A binder for this site on a bacterial 8-oxo-dGTP diphosphatase faced a mixed chemical problem. A helix and its neighboring loops presented acidic and basic side chains close together, alongside an aromatic ring and small nonpolar patches. Covering such a surface costs its polar groups their water, so a binder has to offer suitable partners in return.

Target sequence: MIMTTICYLQKDGKTLFMHRIKKKNDINEGKWIGVGGKFEPGEDPETCVTREVYEETGYVLDKLNFVGFVTFPGIVNGEDEGMFLFTSDCFHGSFKPSVDEGQLEWIPDEKIPQLNLWEGDRYFFDWFKQDRKVLACFTYENDQLVQKKIHFY

Starting binder, a 63-residue minibinder: MTKYEEFAGLIEEGKRMAGSEAVAYFNALYAEVKSALDRSTDPEEKRQFRQLSPQIIAELAKQ

Predicted complex (target, then binder):
């Protein structure tokens, strides 16, 4: 299973998104997603998400809120992905966005429904509004969400 | 002295700095460690360099 993290940074009624437009062979091409990436060897989820946020944005996380874990059967060329989902509203540093992964934009929260999101990712914004942790499994076929399982704990 | 030991020593030196000087120093050191990690073909050396990245970020978090 390919292990990943994703983090939605939140501040002043806005959420930071990556618009995936600059990386060839990116399964997320054209989508708006949180900041994250694959584990490096030996990483745990907090180390991975902290590193990815620093590398992609220049921000250093002060607090993490763990939201849940989502599996995506077969989404990476037939391999399953397991994604640790976080938010943070407490971070610091100088914003130095990487140009290699796409374009970072602070999106007003009321505009998020208008973004080109993965359909399953729309559920994350409901999950952020409550305190239970989530285990979920989202199955996609041809970029369409065809099955979902969502459990709150 | 290995490259890993050299980098670890540079982290210790940076701990004597504060404020914007420390931020500039550790940002530059992070880039050097990542570059060395990317160039390395030795799995053990790569593993050692990966251990340094969270230490540098922790120093940045103190600022």

All structures and outcomes here came from computational prediction, and none was measured in an experiment.

In the starting model, the binder's second helix supplied the polar contacts. Its N27 hydrogen-bonded to target Y54, while its Y30 lay against target Y54 and E55 and hydrogen-bonded to the latter. Binder K34 formed salt bridges with target E40 and E55, close to the target's positively charged R51. On the binder's third helix, R50 rested on target P41, P54 on target T47, I57 on target R51 and Y54, and L60 on target Y54.

Each step changed the working design, meaning the best so far, and was compared with it. Changes always refer to binder residues.

## Step 1: Positions 50 and 61

R50->K + A61->W was strongly disfavored by the calculation. Binder R50 had lain against target P41, and A61, on the same helix, had only grazed target V60 and H92. The variant could not be placed reliably, so its contacts were unknown. Tryptophan may have been too bulky, or lysine a poor substitute for arginine, but this step could not separate the two. Both were dropped.

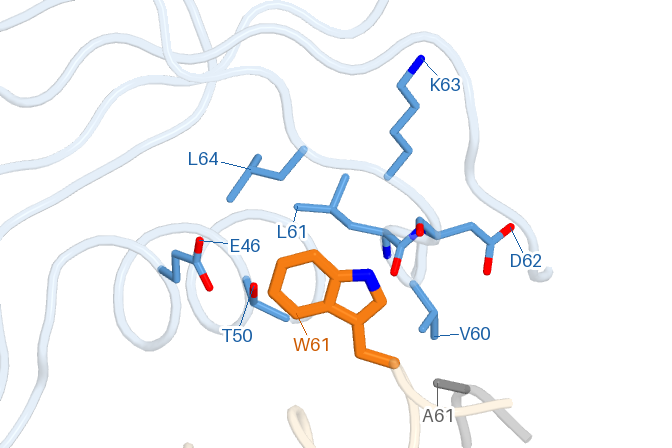
A61->W near target T50, V60, L61 and D62, with the old side chain in gray, the new one in orange and target residues in blue. Here and below, any dashes link polar atoms that lie close in one sampled model; some don't hold up in repeat predictions, and the text doesn't count them.

## Step 2: Positions 34, 54 and 60

K34->W + P54->K + L60->F came out behind in the prediction. The binder adopted a different pose. Its W34 met target E46, L64, F66 and F86 in place of the old salt-bridge partners, its K54 met target D44, and its F60 met target M3, F69 and F84. The added rings may have preferred nonpolar surface elsewhere, though no single change could be blamed. The starting design stayed.

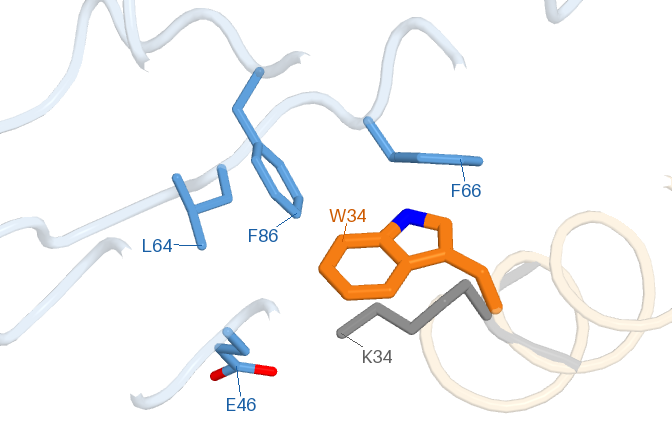
K34->W with target E46, L64, F66 and F86, the old binder laid onto the new pose.

## Step 3: Position 50

R50->K alone was far inferior by the score. Where arginine had rested on target P41, lysine only brushed target E40 and P41. Binder K34 also no longer sat near the like charge of target R51, but that brought no net benefit. Since both side chains are positive, shape probably mattered: arginine's flat guanidinium group can cover a proline ring more broadly. This change might have been enough to account for step 1, and R50 was retained.

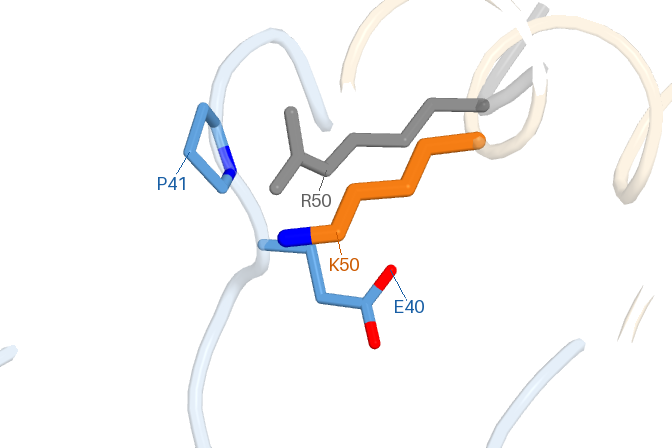
R50->K beside target E40 and P41.

## Step 4: Positions 27 and 61

N27->D + A61->Q was predicted to stabilize the complex. Binder D27 kept the hydrogen bond to target Y54 and added a salt bridge to target K96, supplying charge with almost no change in shape. Binder Q61 reached further than alanine, settling against target V60 and hydrogen-bonding to the backbone of target L61. Binder L60 also gained contact with target V60. Either change could have contributed, and both entered the working design.

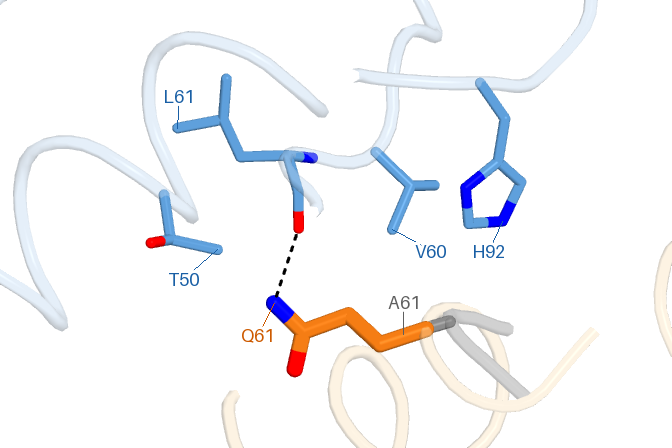
A61->Q among target T50, V60, L61 and H92.

## Step 5: Position 34

K34->A was predicted to be deleterious. Alanine made no lasting contact with the target, giving up the salt bridges to target E40 and E55. Those attractions apparently outweighed any repulsion from target R51, and lysine stayed.

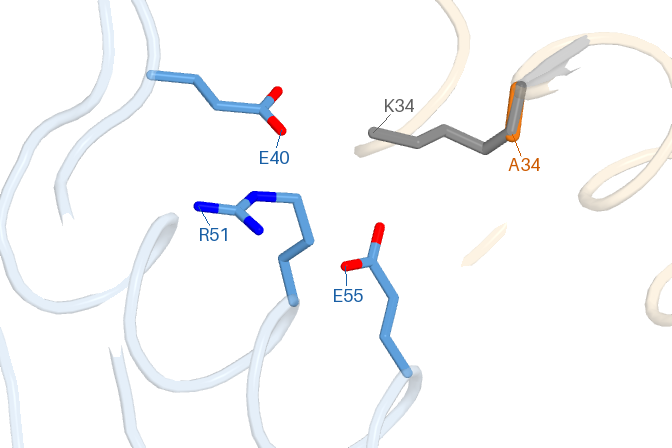
K34->A near target E40, R51 and E55.

## Step 6: Position 30

Y30->F was disfavored by the calculation. Phenylalanine still lay against target Y54 and E55 but lacked the hydroxyl that had hydrogen-bonded to E55. Because the ring contacts survived, the loss pointed to that bond, plausibly because a partly covered carboxylate needs a donor. Tyrosine was kept.

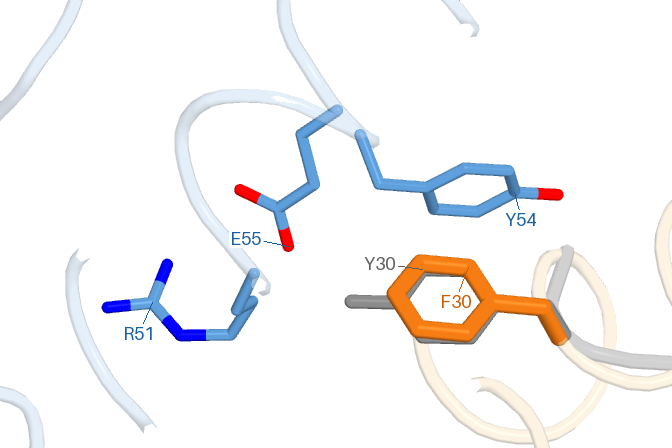
Y30->F beside target R51, Y54 and E55.

## Step 7: Positions 3, 34 and 63

K3->R + K34->R + Q63->L came out ahead in the prediction. Position 3, on the binder's first helix, had no persistent target contact before or after, and its terminal residue 63 still only skimmed target H92. Binder R34 preserved the salt bridges to target E40 and E55 and remained near target R51. Arginine's wider spread of donors may have suited two carboxylates, but the unchanged contacts did not establish a cause. All three changes were carried forward.

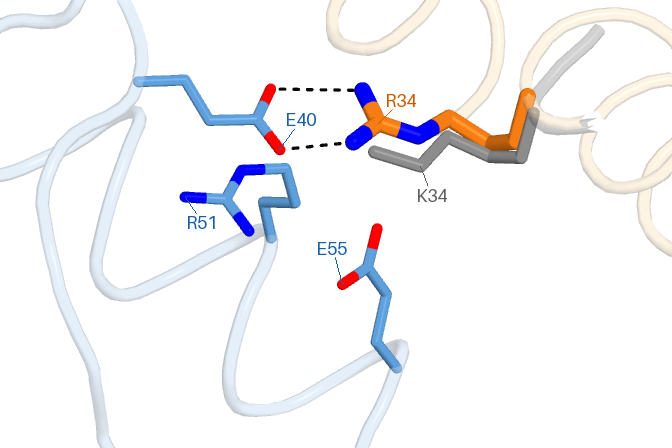
K34->R with target E40, R51 and E55.

## Step 8: Positions 30, 57 and 61

Y30->M + I57->P + Q61->N was predicted to destabilize the complex severely, and no dependable pose emerged. Methionine lacked the ring and hydroxyl that had engaged target Y54 and E55. Proline could have distorted the binder's third helix where I57 had covered target R51 and Y54, and asparagine may have been too short to reach the backbone of target L61. All three were discarded.

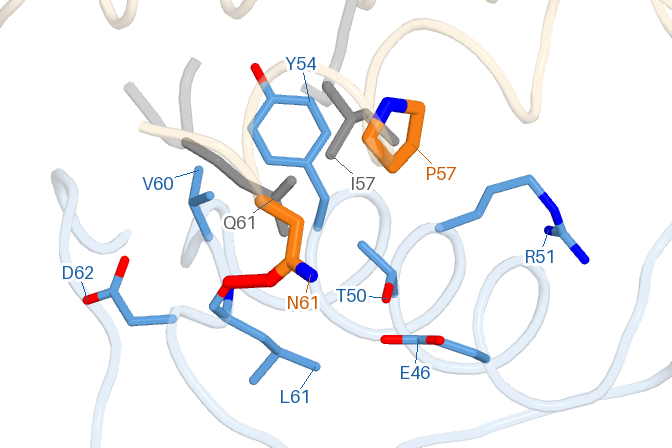
Q61->N and I57->P near target T50, R51, Y54, V60 and L61.

## Step 9: Position 27

D27->Q fell far behind in the prediction, leaving the binder's placement uncertain. Aspartate had engaged both target Y54 and K96, whereas glutamine is neutral and one carbon longer. Neutral asparagine had bonded to target Y54 in the starting design, so the extra length probably mattered as well as the lost charge. D27 remained.

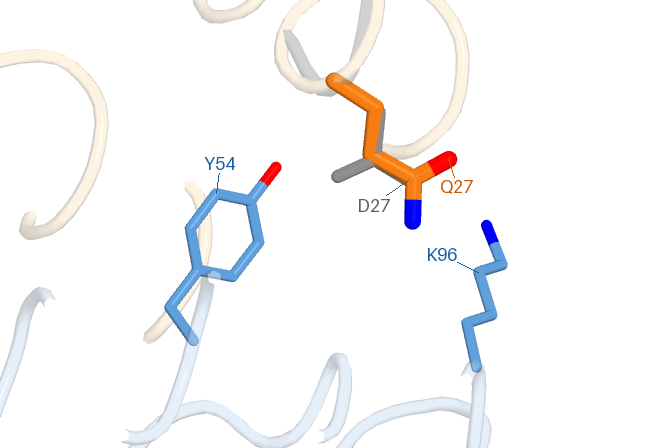
D27->Q with target Y54 and K96, the variant laid onto the earlier design's pose.

## Step 10: Positions 34 and 63

R34->M + L63->P was heavily disfavored by the calculation and yielded no trustworthy arrangement. Methionine is long but uncharged, so it could not replace the salt bridges to target E40 and E55. That reading agreed with step 5, although proline at the binder's tip, near target H92, could have added to the loss. Neither was kept.

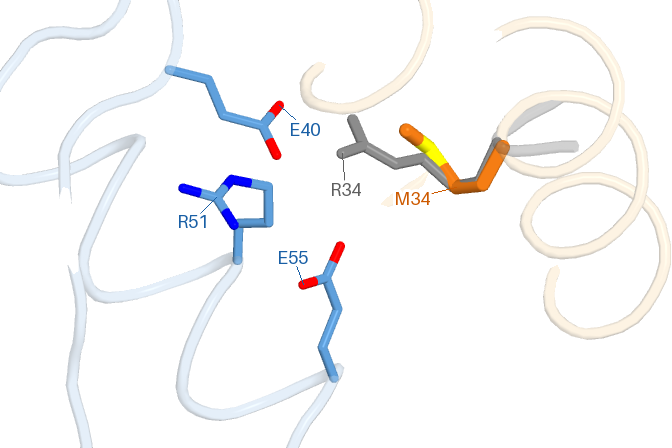
R34->M near target E40, R51 and E55.

## Step 11: Positions 50, 61 and 63

R50->P + Q61->L + L63->E was markedly inferior by the score, with no reliable pose to inspect. Proline removed the arginine that had covered target P41 and risked disturbing the helix. Leucine's side chain could not hydrogen-bond to the target backbone as glutamine's could, and glutamate added charge to the binder's tail. Their shares were unresolved, and the working design stood.

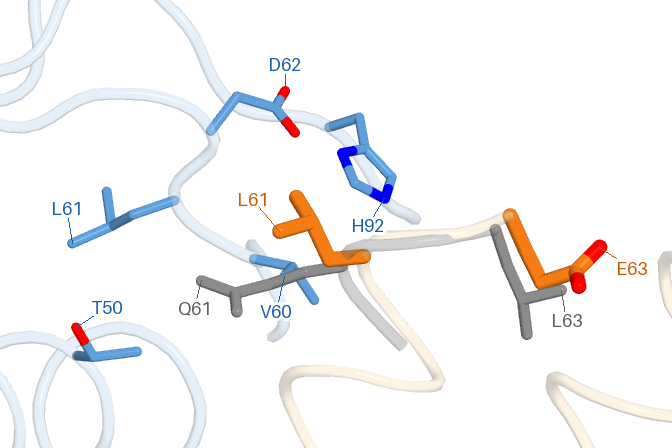
Q61->L and L63->E near target V60, L61, D62 and H92.

## Step 12: Position 54

P54->K was predicted to be beneficial. Binder K54 rested on target T47 as proline had, and formed no salt bridge, so the contacts did not explain the gain. Restoring a backbone hydrogen-bond donor may have steadied the third helix. The result also suggested that the loss in step 2 involved the accompanying aromatic changes. K54 joined the working design.

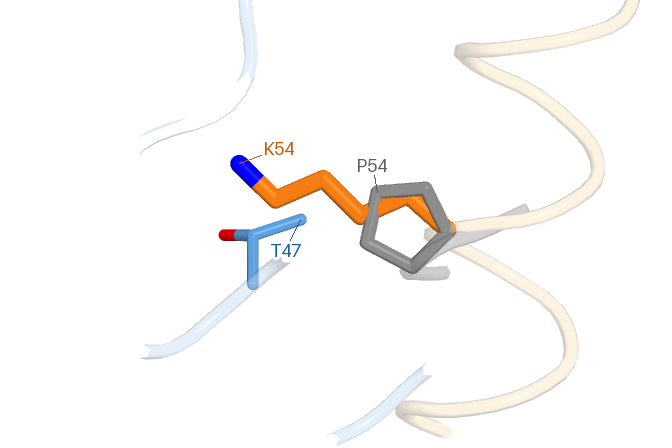
P54->K beside target T47.

## Step 13: Positions 27 and 63

D27->T + L63->M was predicted to be strongly deleterious. The binder took another pose, with its T27 against target F69 and L135 and its M63 just reaching target M1. Losing the links to target Y54 and K96 seemed the likelier cause, since residue 63 had made little contact, but it was not isolated. Both changes were rejected.

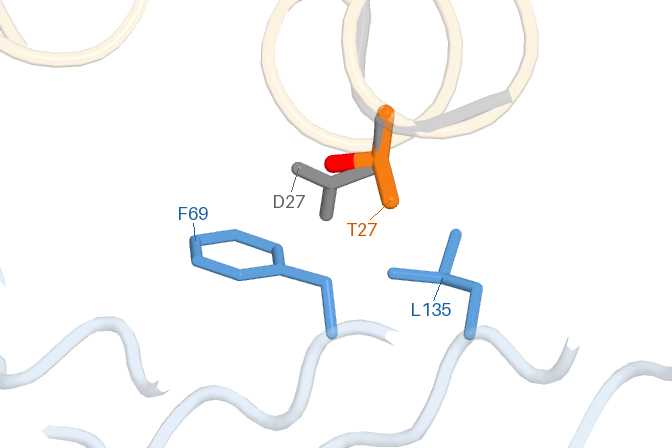
D27->T with target F69 and L135, the old binder laid onto the new pose.

## Step 14: Positions 26, 34 and 57

F26->W + R34->H + I57->D came out far behind in the prediction, and the model could not settle on a placement. Tryptophan enlarged a second-helix residue that had only grazed target Y54. Histidine, shorter and mostly neutral, was unlikely to bridge target E40 and E55, while aspartate put charge where isoleucine had offered a nonpolar surface to target R51 and Y54. Any could have hurt, and none was kept.

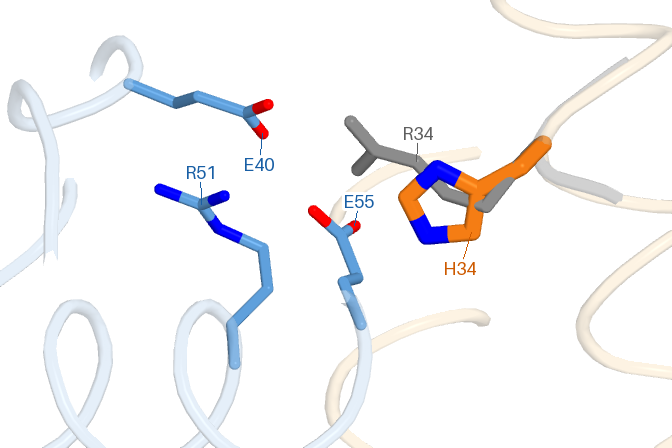
R34->H with target E40, R51 and E55, the variant laid onto the earlier design's pose.

## Step 15: Positions 60 and 63

L60->M + L63->E was inferior by the score. Like leucine in the working design, binder M60 touched target Y54 and V60 and hydrogen-bonded through its backbone to target H92. Binder E63 still made only glancing contact with that histidine. Methionine's flexibility or the new charge may have carried a cost, but the contacts showed no difference. Both leucines stayed.

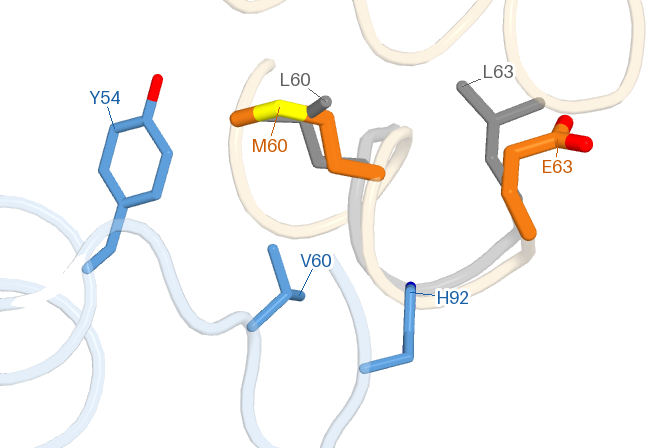
L60->M and L63->E near target Y54, V60 and H92.

## Step 16: Positions 27 and 61

D27->L + Q61->Y was predicted to destabilize the complex greatly. In an altered pose, binder L27 lay against target F69 and L135, while binder Y61 met target M3 and F39 and hydrogen-bonded to the backbone of target E43. Replacing two polar anchors with more hydrophobic groups may have removed what specified the original site. Neither was adopted.

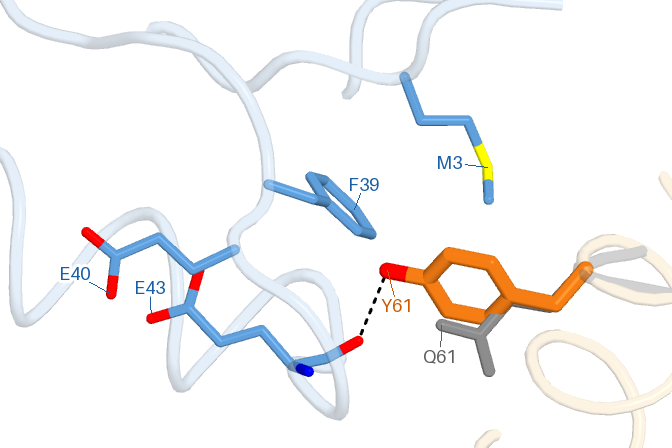
Q61->Y with target M3, F39, E40 and E43, the old binder laid onto the new pose.

## What the predictions favored

The best design came from step 12 and carried K3->R + N27->D + K34->R + P54->K + A61->Q + Q63->L. It was far superior to the start by the score, and its interface was predicted with confidence.

Final sequence: MTRYEEFAGLIEEGKRMAGSEAVAYFDALYAEVRSALDRSTDPEEKRQFRQLSKQIIAELQKL

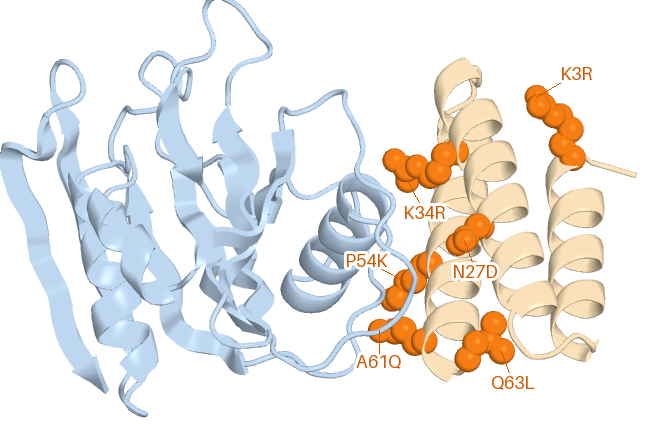
The whole final complex, with the target in pale blue, the binder in pale orange and side chains that differ from the start as orange spheres.

On the binder's second helix, the predictions favored a short acid at position 27 for target Y54 and K96, a ring with a hydroxyl at 30 for target Y54 and E55, and a long positive side chain at 34 for target E40 and E55. On the third helix, they favored arginine at 50 over target P41 and lysine rather than proline at 54 beside target T47. Nonpolar I57 and L60 covered target Y54, and Q61 reached the backbone of target L61, though these three positions were varied only in combinations.

The calculations argued against removing the charge at 34, the hydroxyl at 30 or the short polar group at 27, and against treating lysine as equivalent to arginine at 50. Combinations that added bulky aromatics or helix prolines also fared poorly. Overall, the predictions favored polar groups of matching reach and charge around a compact nonpolar contact with target Y54.